Engineer: The target is the bacterial phosphoribosylformylglycinamidine synthase subunit PurS.

Target sequence: MKVRVHVSLKPGVLDPQGRAVHHALEGLGFSGVEDVRVGRLIELEVASETTDAALDEMCRKLLANMVIENYRIEKLETA

Starting minibinder: GPIRTLEDLVARQEALVKEYVANSPEGAELVADFRAIGRKYLREKSPDAVWLPLRIFLNKLQAAIGADAILAFHERYQREEISYIDNQ

Backbone model:
């Protein structure tokens, strides 16, 4: 089973990588960009019996920090 | 003052770790863990190279100092990194 975990910073949390991307866009002439936020996409291949609770625990224990980040679990159906 | 080199950034970040763990029984181990991450960062010069060890470190630090302190730590930590980026 393929799973995508979308990790992003909570609103208001400082984002140095977003700051760096914003500066680079301004340097390339894109002045209409108000803010840039950079997240991480983590793709997993897991056993088909893997539960939603187990995926949630992976996020809470490792894939995300619960104080500064949000995560969203997207399960991909196999054809 | 402005942070101009990666060595200066890592040194400031280590000092911040020392400040937050000063009264923690795990403090010496946490400082050693961060120093190893800092050496790898200075060697590889890539945030992606240390992403996982930093995440593991952040979770350990939070367990040692608690949720309120980790939020304050993280903001100060990221502010130092933004200062470095702004001076490049």
């Amino acid at each position: 089973m393929k799973v995508r975990v979308h990790v992003s910073l909570k609103p208001g949390v400082l984002d140095p990588q977003g700051r760096a991307v914003h500066h680079a866009l301004e340097g390339l002439g894109f002045s209409g960009v108000e803010d840039v936020r950079v997240g991480r996409l983590i793709e997993l291949e897991v056993a088909s019996e893997t539960t939603d609770a187990a995926l949630d625990e992976m996020c809470r224990k490792l894939l995300a920090n619960m104080v500064i980040e949000n995560y969203r679990i997207e399960k991909l159906e196999t054809a | 003052g402005p942070i101009r080199t990666l060595e200066d950034l890592v040194a400031r970040q280590e000092a911040l770790v020392k400040e937050y763990v000063a009264n923690s029984p795990e403090g010496a181990e946490l400082v050693a863990d961060f120093r190893a991450i800092g050496r790898k960062y200075l060697r590889e010069k890539s945030p992606d190279a240390v992403w996982l060890p930093l995440r593991i470190f952040l979770n350990k630090l939070q367990a040692a100092i608690g949720a309120d302190a980790i939020l304050a730590f993280h903001e100060r930590y990221q502010r130092e990194e933004i200062s470095y980026i702004d001076n490049q």

Analyst: Every structure and binding outcome here is computed, not measured.

Engineer: The first candidate is p.Arg55Thr + p.Gln62Lys + p.Arg79Lys. On binder helix 3, Arg55 touches target Leu63 and salt-bridges Glu69, while Gln62 hydrogen-bonds target Asn65. On helix 4, Arg79 touches target Leu14. Would you expect a destabilised complex?

Analyst: Yes, it is likely destabilised, so the start remains the running best. No reliable pose emerges, though losing polar contacts may contribute.

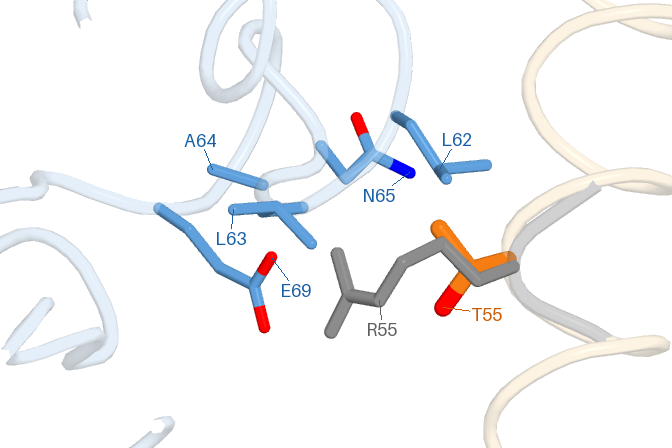
Binder edit p.Arg55Thr near target Leu63 and Glu69, with the old side chain gray, the new orange and target residues blue. These views use one predicted model apiece and draw its polar contacts as dashes; the text counts only contacts that most of the models share.

Engineer: Should p.Arg55Glu + p.Glu75Leu be avoided? Binder Arg55 pairs with target Glu69, and binder Glu75 grazes target Leu14.

Analyst: Yes, predicted binding drops sharply. The pose is uncertain, but Glu55 would plausibly repel target Glu69.

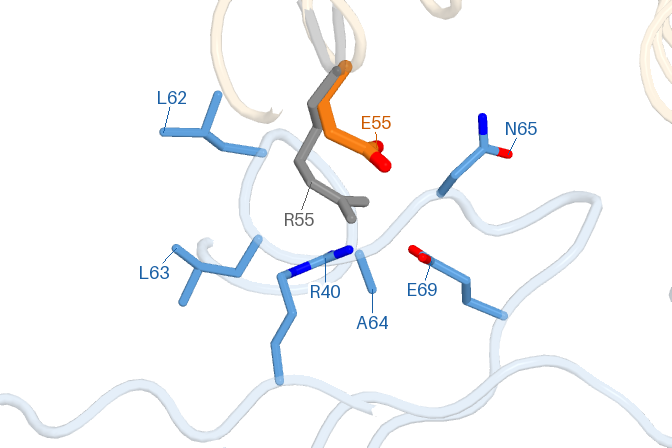
Binder edit p.Arg55Glu near target Leu63 and Glu69.

Engineer: On helix 4, His74 touches target Ile68, and Ile82 meets target Leu14, Pro16 and Arg19. Does p.His74Phe + p.Ile82Met bind more tightly than the running best?

Analyst: Yes, more tightly by prediction, and it becomes the running best. Met82 keeps the same partners, and Phe74 adds target Val13, although binder Ile56 leaves target Leu62. A nonpolar ring probably suits those greasy loop residues, but either edit could be responsible.

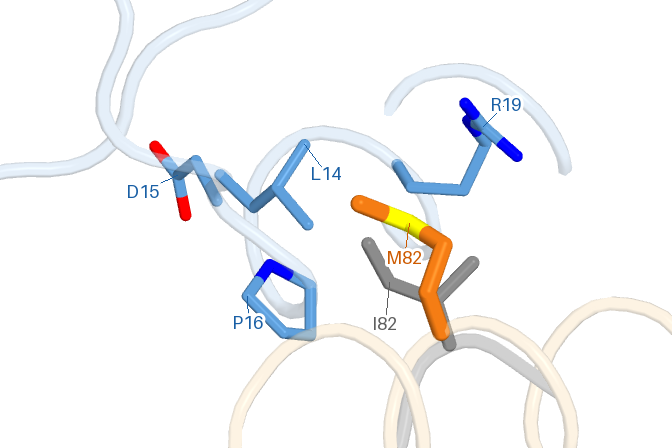
Binder edit p.Ile82Met beside target Leu14, Pro16 and Arg19.

Engineer: Binder Arg79 rests against target Leu14, and binder Glu81 against target Pro16. True or false: p.Arg79Gln + p.Glu81Ala changes binding very little.

Analyst: True in the predictions, so the running best stands. Both contacts survive, suggesting neither needs a charge.

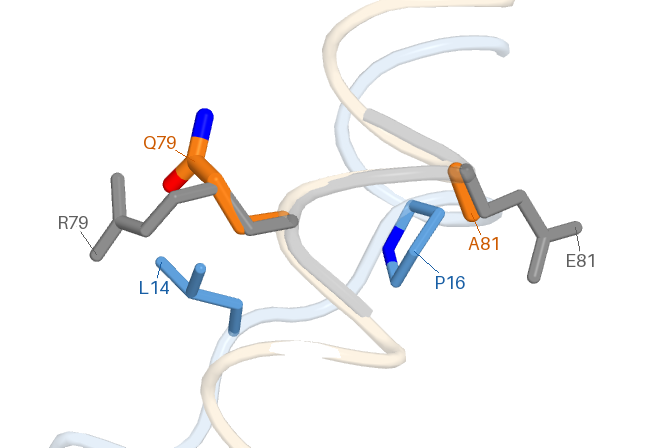
Binder edits p.Glu81Ala + p.Arg79Gln beside target Leu14 and Pro16.

Engineer: On helix 3, Trp51 covers target strand residues Arg40 and Ile42, and Asn59 hydrogen-bonds the target Lys61 backbone. Would p.Trp51Phe + p.Asn59Ala destabilise the complex?

Analyst: Yes, it likely would. Phe51 reaches only target Arg40, Ala59 has no stable partner, and binder Arg55 leaves target Leu63. The smaller ring may cover too little of the strands.

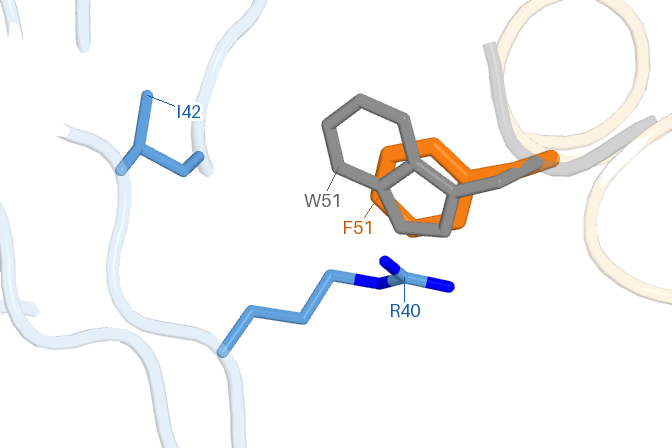
Binder edit p.Trp51Phe beside target Arg40 and Ile42.

Engineer: Binder Gln62 bonds to target Asn65. Binder Gln78 hydrogen-bonds the target Leu14 backbone and touches Pro16. Should p.Gln62Phe + p.Gln78Arg be avoided?

Analyst: Yes, modelled binding drops. Arg78 keeps those contacts, but Phe62 trades its hydrogen bond for packing against target Val67. Binder Phe74 gains target Asn65 and Val67 while losing Val13. The missing bond is a plausible cost.

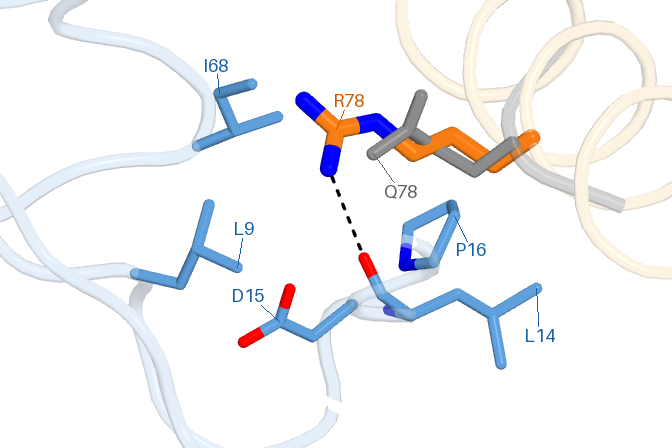
Binder edit p.Gln78Arg beside target Leu14 and Pro16.

Engineer: Does p.Gln62Ile + p.Glu81Trp + p.Ile85Arg bind more tightly? Binder Gln62 holds target Asn65, Glu81 touches target Pro16, and Ile85 lies against target Pro16 and Ala20.

Analyst: No, it is predicted to bind far less tightly, with no dependable pose. Isoleucine cannot replace glutamine's hydrogen bond, and Arg85 may fit poorly on a nonpolar patch near target Arg19.

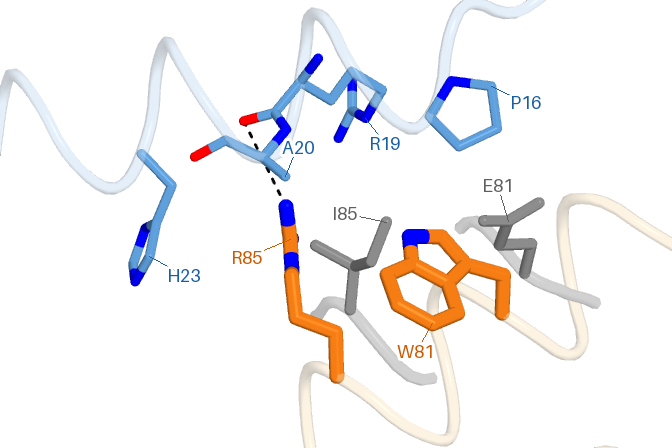
Binder edits p.Ile85Arg + p.Glu81Trp near target Pro16, Arg19 and Ala20.

Engineer: Binder Ala67 brushes target Val67, binder Leu71 presses against it, and binder Gln78 bonds to the target Leu14 backbone. True or false: p.Ala67Arg + p.Leu71Phe + p.Gln78Glu changes binding very little.

Analyst: False; predicted binding deteriorates greatly. Arg67 finds no lasting partner, while Phe71 still meets target Val67. Glu78 stays in contact but loses the backbone bond, perhaps because it cannot donate a hydrogen. Binder Gln62 also releases target Asn65.

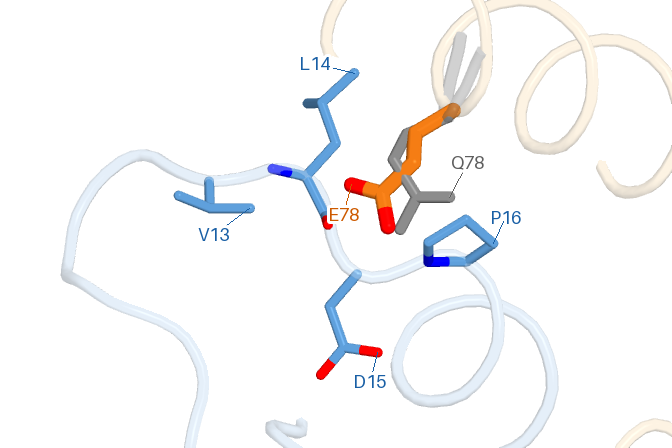
Binder edit p.Gln78Glu beside target Leu14 and Pro16.

Engineer: Would p.Asn59Ala + p.Ile70Phe + p.Met82Glu destabilise the complex? Binder Asn59 bonds to the target Lys61 backbone, Ile70 touches target Val67, and Met82 meets target Leu14, Pro16 and Arg19.

Analyst: No, it is likely greatly stabilised, and this becomes the running best. Ala59 only skims target Asn65, but Phe70 spans target Asn65 and Val67, and binder Gln62 also reaches that valine. Glu82 keeps the same neighbours, without a salt bridge. Fuller packing on the loop may help, though no edit is isolated.

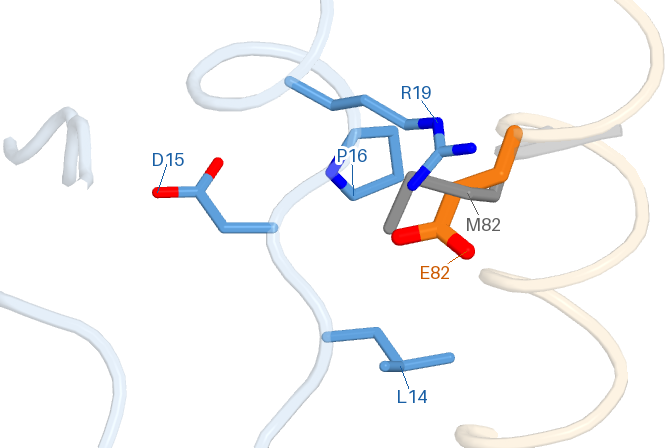
Binder edit p.Met82Glu beside target Leu14, Pro16 and Arg19.

Engineer: Should p.Phe70Tyr + p.Ile85Ser be avoided? Binder Phe70 covers target Asn65 and Val67; binder Ile85 covers target Pro16 and Ala20.

Analyst: Yes, computed binding falls steeply, and the pose is unresolved. Both edits bring hydroxyls to largely nonpolar contacts, which may be costly.

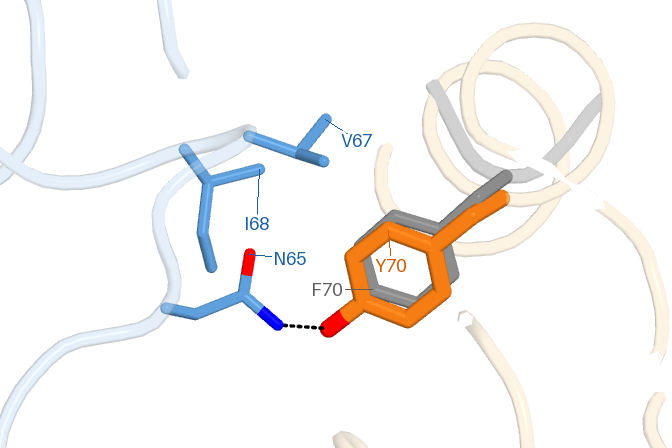
Binder edit p.Phe70Tyr near target Asn65 and Val67.

Engineer: Binder Ala59 skims target Asn65, and binder Phe74 contacts target Val13 and Ile68. Does p.Ala59Arg + p.Phe74Leu bind more tightly?

Analyst: No, far less tightly by prediction. Without a trustworthy pose, I can only suggest that arginine crowds the site or leucine underfills the ring's place.

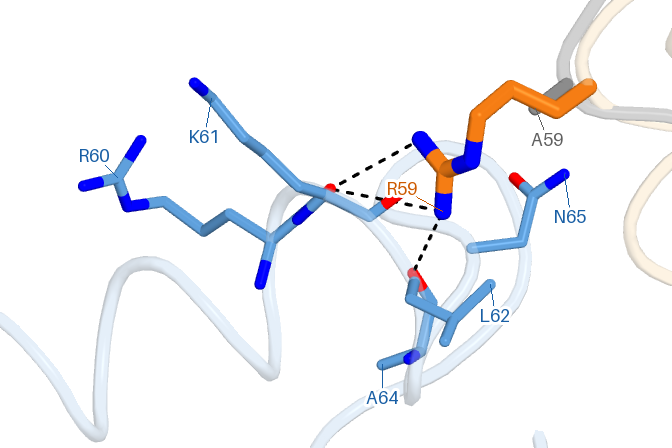
Binder edit p.Ala59Arg near target Lys61 and Asn65.

Engineer: Binder Arg55 is the residue that started against target Leu63 and Glu69; binder Glu82 touches target Leu14, Pro16 and Arg19. True or false: p.Arg55Gln + p.Glu82Met changes binding very little.

Analyst: False; predicted binding improves, giving a new running best. Gln55 hydrogen-bonds the backbone of target Leu62 and Leu63. Met82 keeps the same partners, and binder Ile85 gains target Arg19. A neutral amide may suit that backbone, where threonine would be short and glutamate could not donate. Glu82 was evidently not essential.

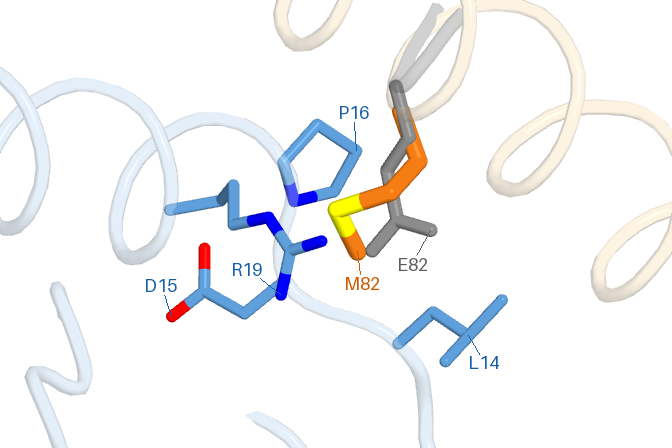
Binder edit p.Glu82Met beside target Leu14, Pro16 and Arg19.

Engineer: Binder Ala59 grazes target Asn65, Glu81 touches target Pro16, and Asp86 salt-bridges target Arg19. Would p.Ala59Met + p.Glu81Met + p.Asp86Gln destabilise the complex?

Analyst: Yes, likely severely. Met59 reaches target Lys61 and Leu62, and Met81 keeps target Pro16, but Gln86 loses the bridge. Binder Ile85 leaves target Arg19, and binder Asp48 loses its salt bridge to target Arg40. Those losses probably outweigh the added packing.

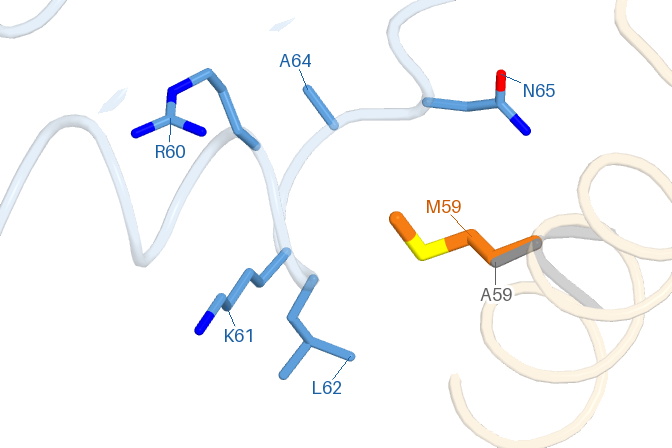
Binder edit p.Ala59Met beside target Lys61 and Leu62.

Engineer: Should p.Ile85Pro + p.Asp86Glu be avoided? Binder Ile85 contacts target Pro16, Arg19 and Ala20, and binder Asp86 pairs with that arginine.

Analyst: Yes, predicted binding drops. Neither replacement holds a contact, and the binder Asp48 bridge goes again. Proline may distort the helix, so retaining the charge is not enough here.

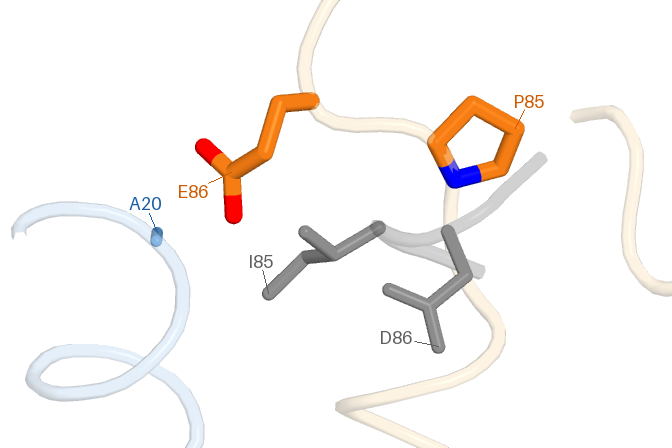
Binder edits p.Ile85Pro + p.Asp86Glu near target Ala20, with the old binder overlaid on the new pose.

Engineer: Binder Leu58 brushes target Asn65, and binder Asp86 bridges to target Arg19. Does p.Leu58Ile + p.Asp86Ala bind more tightly?

Analyst: No, far less tightly in the model. Ile58 remains marginal, Ala86 loses the bridge, and binder Asp48 and Ile85 release target Arg40 and Arg19, respectively. Every candidate replacing Asp86 fares worse, suggesting it anchors the pose.

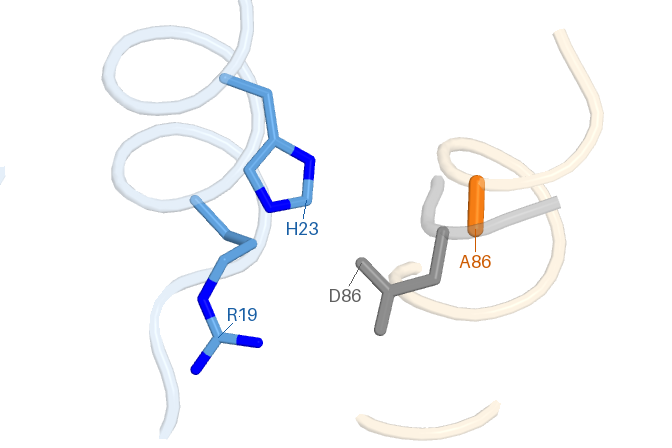
Binder edit p.Asp86Ala near target Arg19 and His23.

Engineer: Binder Ala59 lightly touches target Asn65, while binder Phe70 covers target Asn65 and Val67. True or false: p.Ala59Asn + p.Phe70Leu changes binding very little.

Analyst: False; predicted binding improves, and both edits stay. Asn59 hydrogen-bonds target Asn65 and the Lys61 backbone, Leu70 keeps target Val67, and binder Gln55 gains a bond to target Glu69. This polar network may more than repay the smaller side chain at 70.

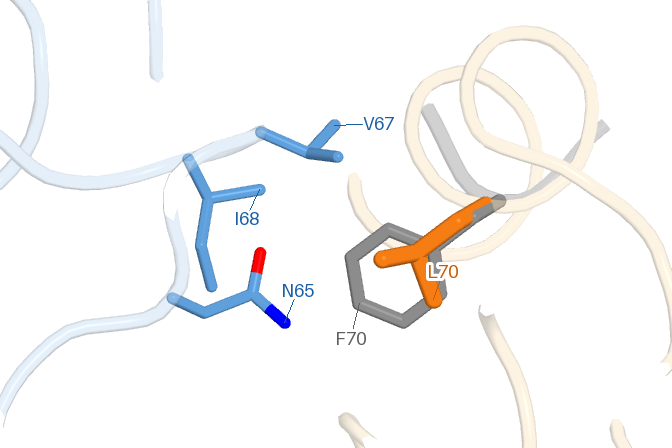
Binder edit p.Phe70Leu near target Asn65 and Val67.

Engineer: Which design is best overall?

Analyst: That last candidate, which carries p.Arg55Gln + p.Ile70Leu + p.His74Phe + p.Ile82Met relative to the start. Its predicted binding is far better, with a confidently modelled interface.

Final sequence: GPIRTLEDLVARQEALVKEYVANSPEGAELVADFRAIGRKYLREKSPDAVWLPLQIFLNKLQAAIGADALLAFFERYQREEMSYIDNQ

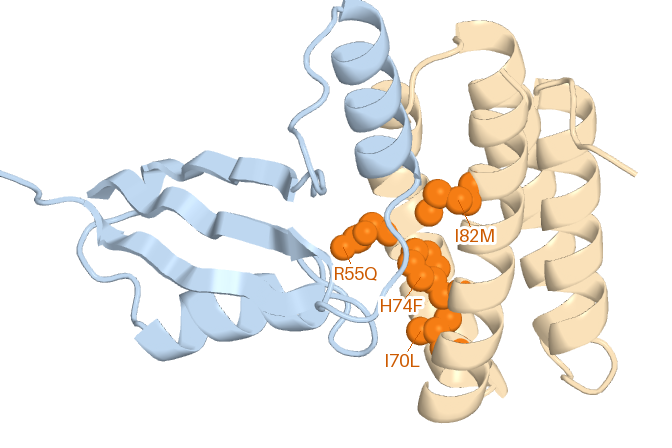
The final complex, with the target pale blue, the binder pale orange and side chains differing from the start as orange spheres.

Engineer: What does this target want from a binder?

Analyst: On helix 3, the predictions favor amides: Gln55, Asn59 and Gln62 bond to the target's Lys61–Leu63 backbone, Asn65 and Glu69, although alanine can serve at 59. Binder Trp51 covers target Arg40 and Ile42.

On helix 4, they favor nonpolar side chains at 70, 71 and 74 against target Val67, Ile68 and Val13. Binder Gln78 donates to the target Leu14 backbone, while Met82 and Ile85 surround target Pro16. Binder Asp48 and Asp86 secure the two ends through target Arg40 and Arg19. Positions 79 and 82 look more tolerant, and 81 accepts alanine.

The predictions discourage replacing binder Gln62, Ile85 or Asp86, glutamate at 55 or 78, and long side chains at 59. Those edits all come in combinations, so individual blame remains an inference.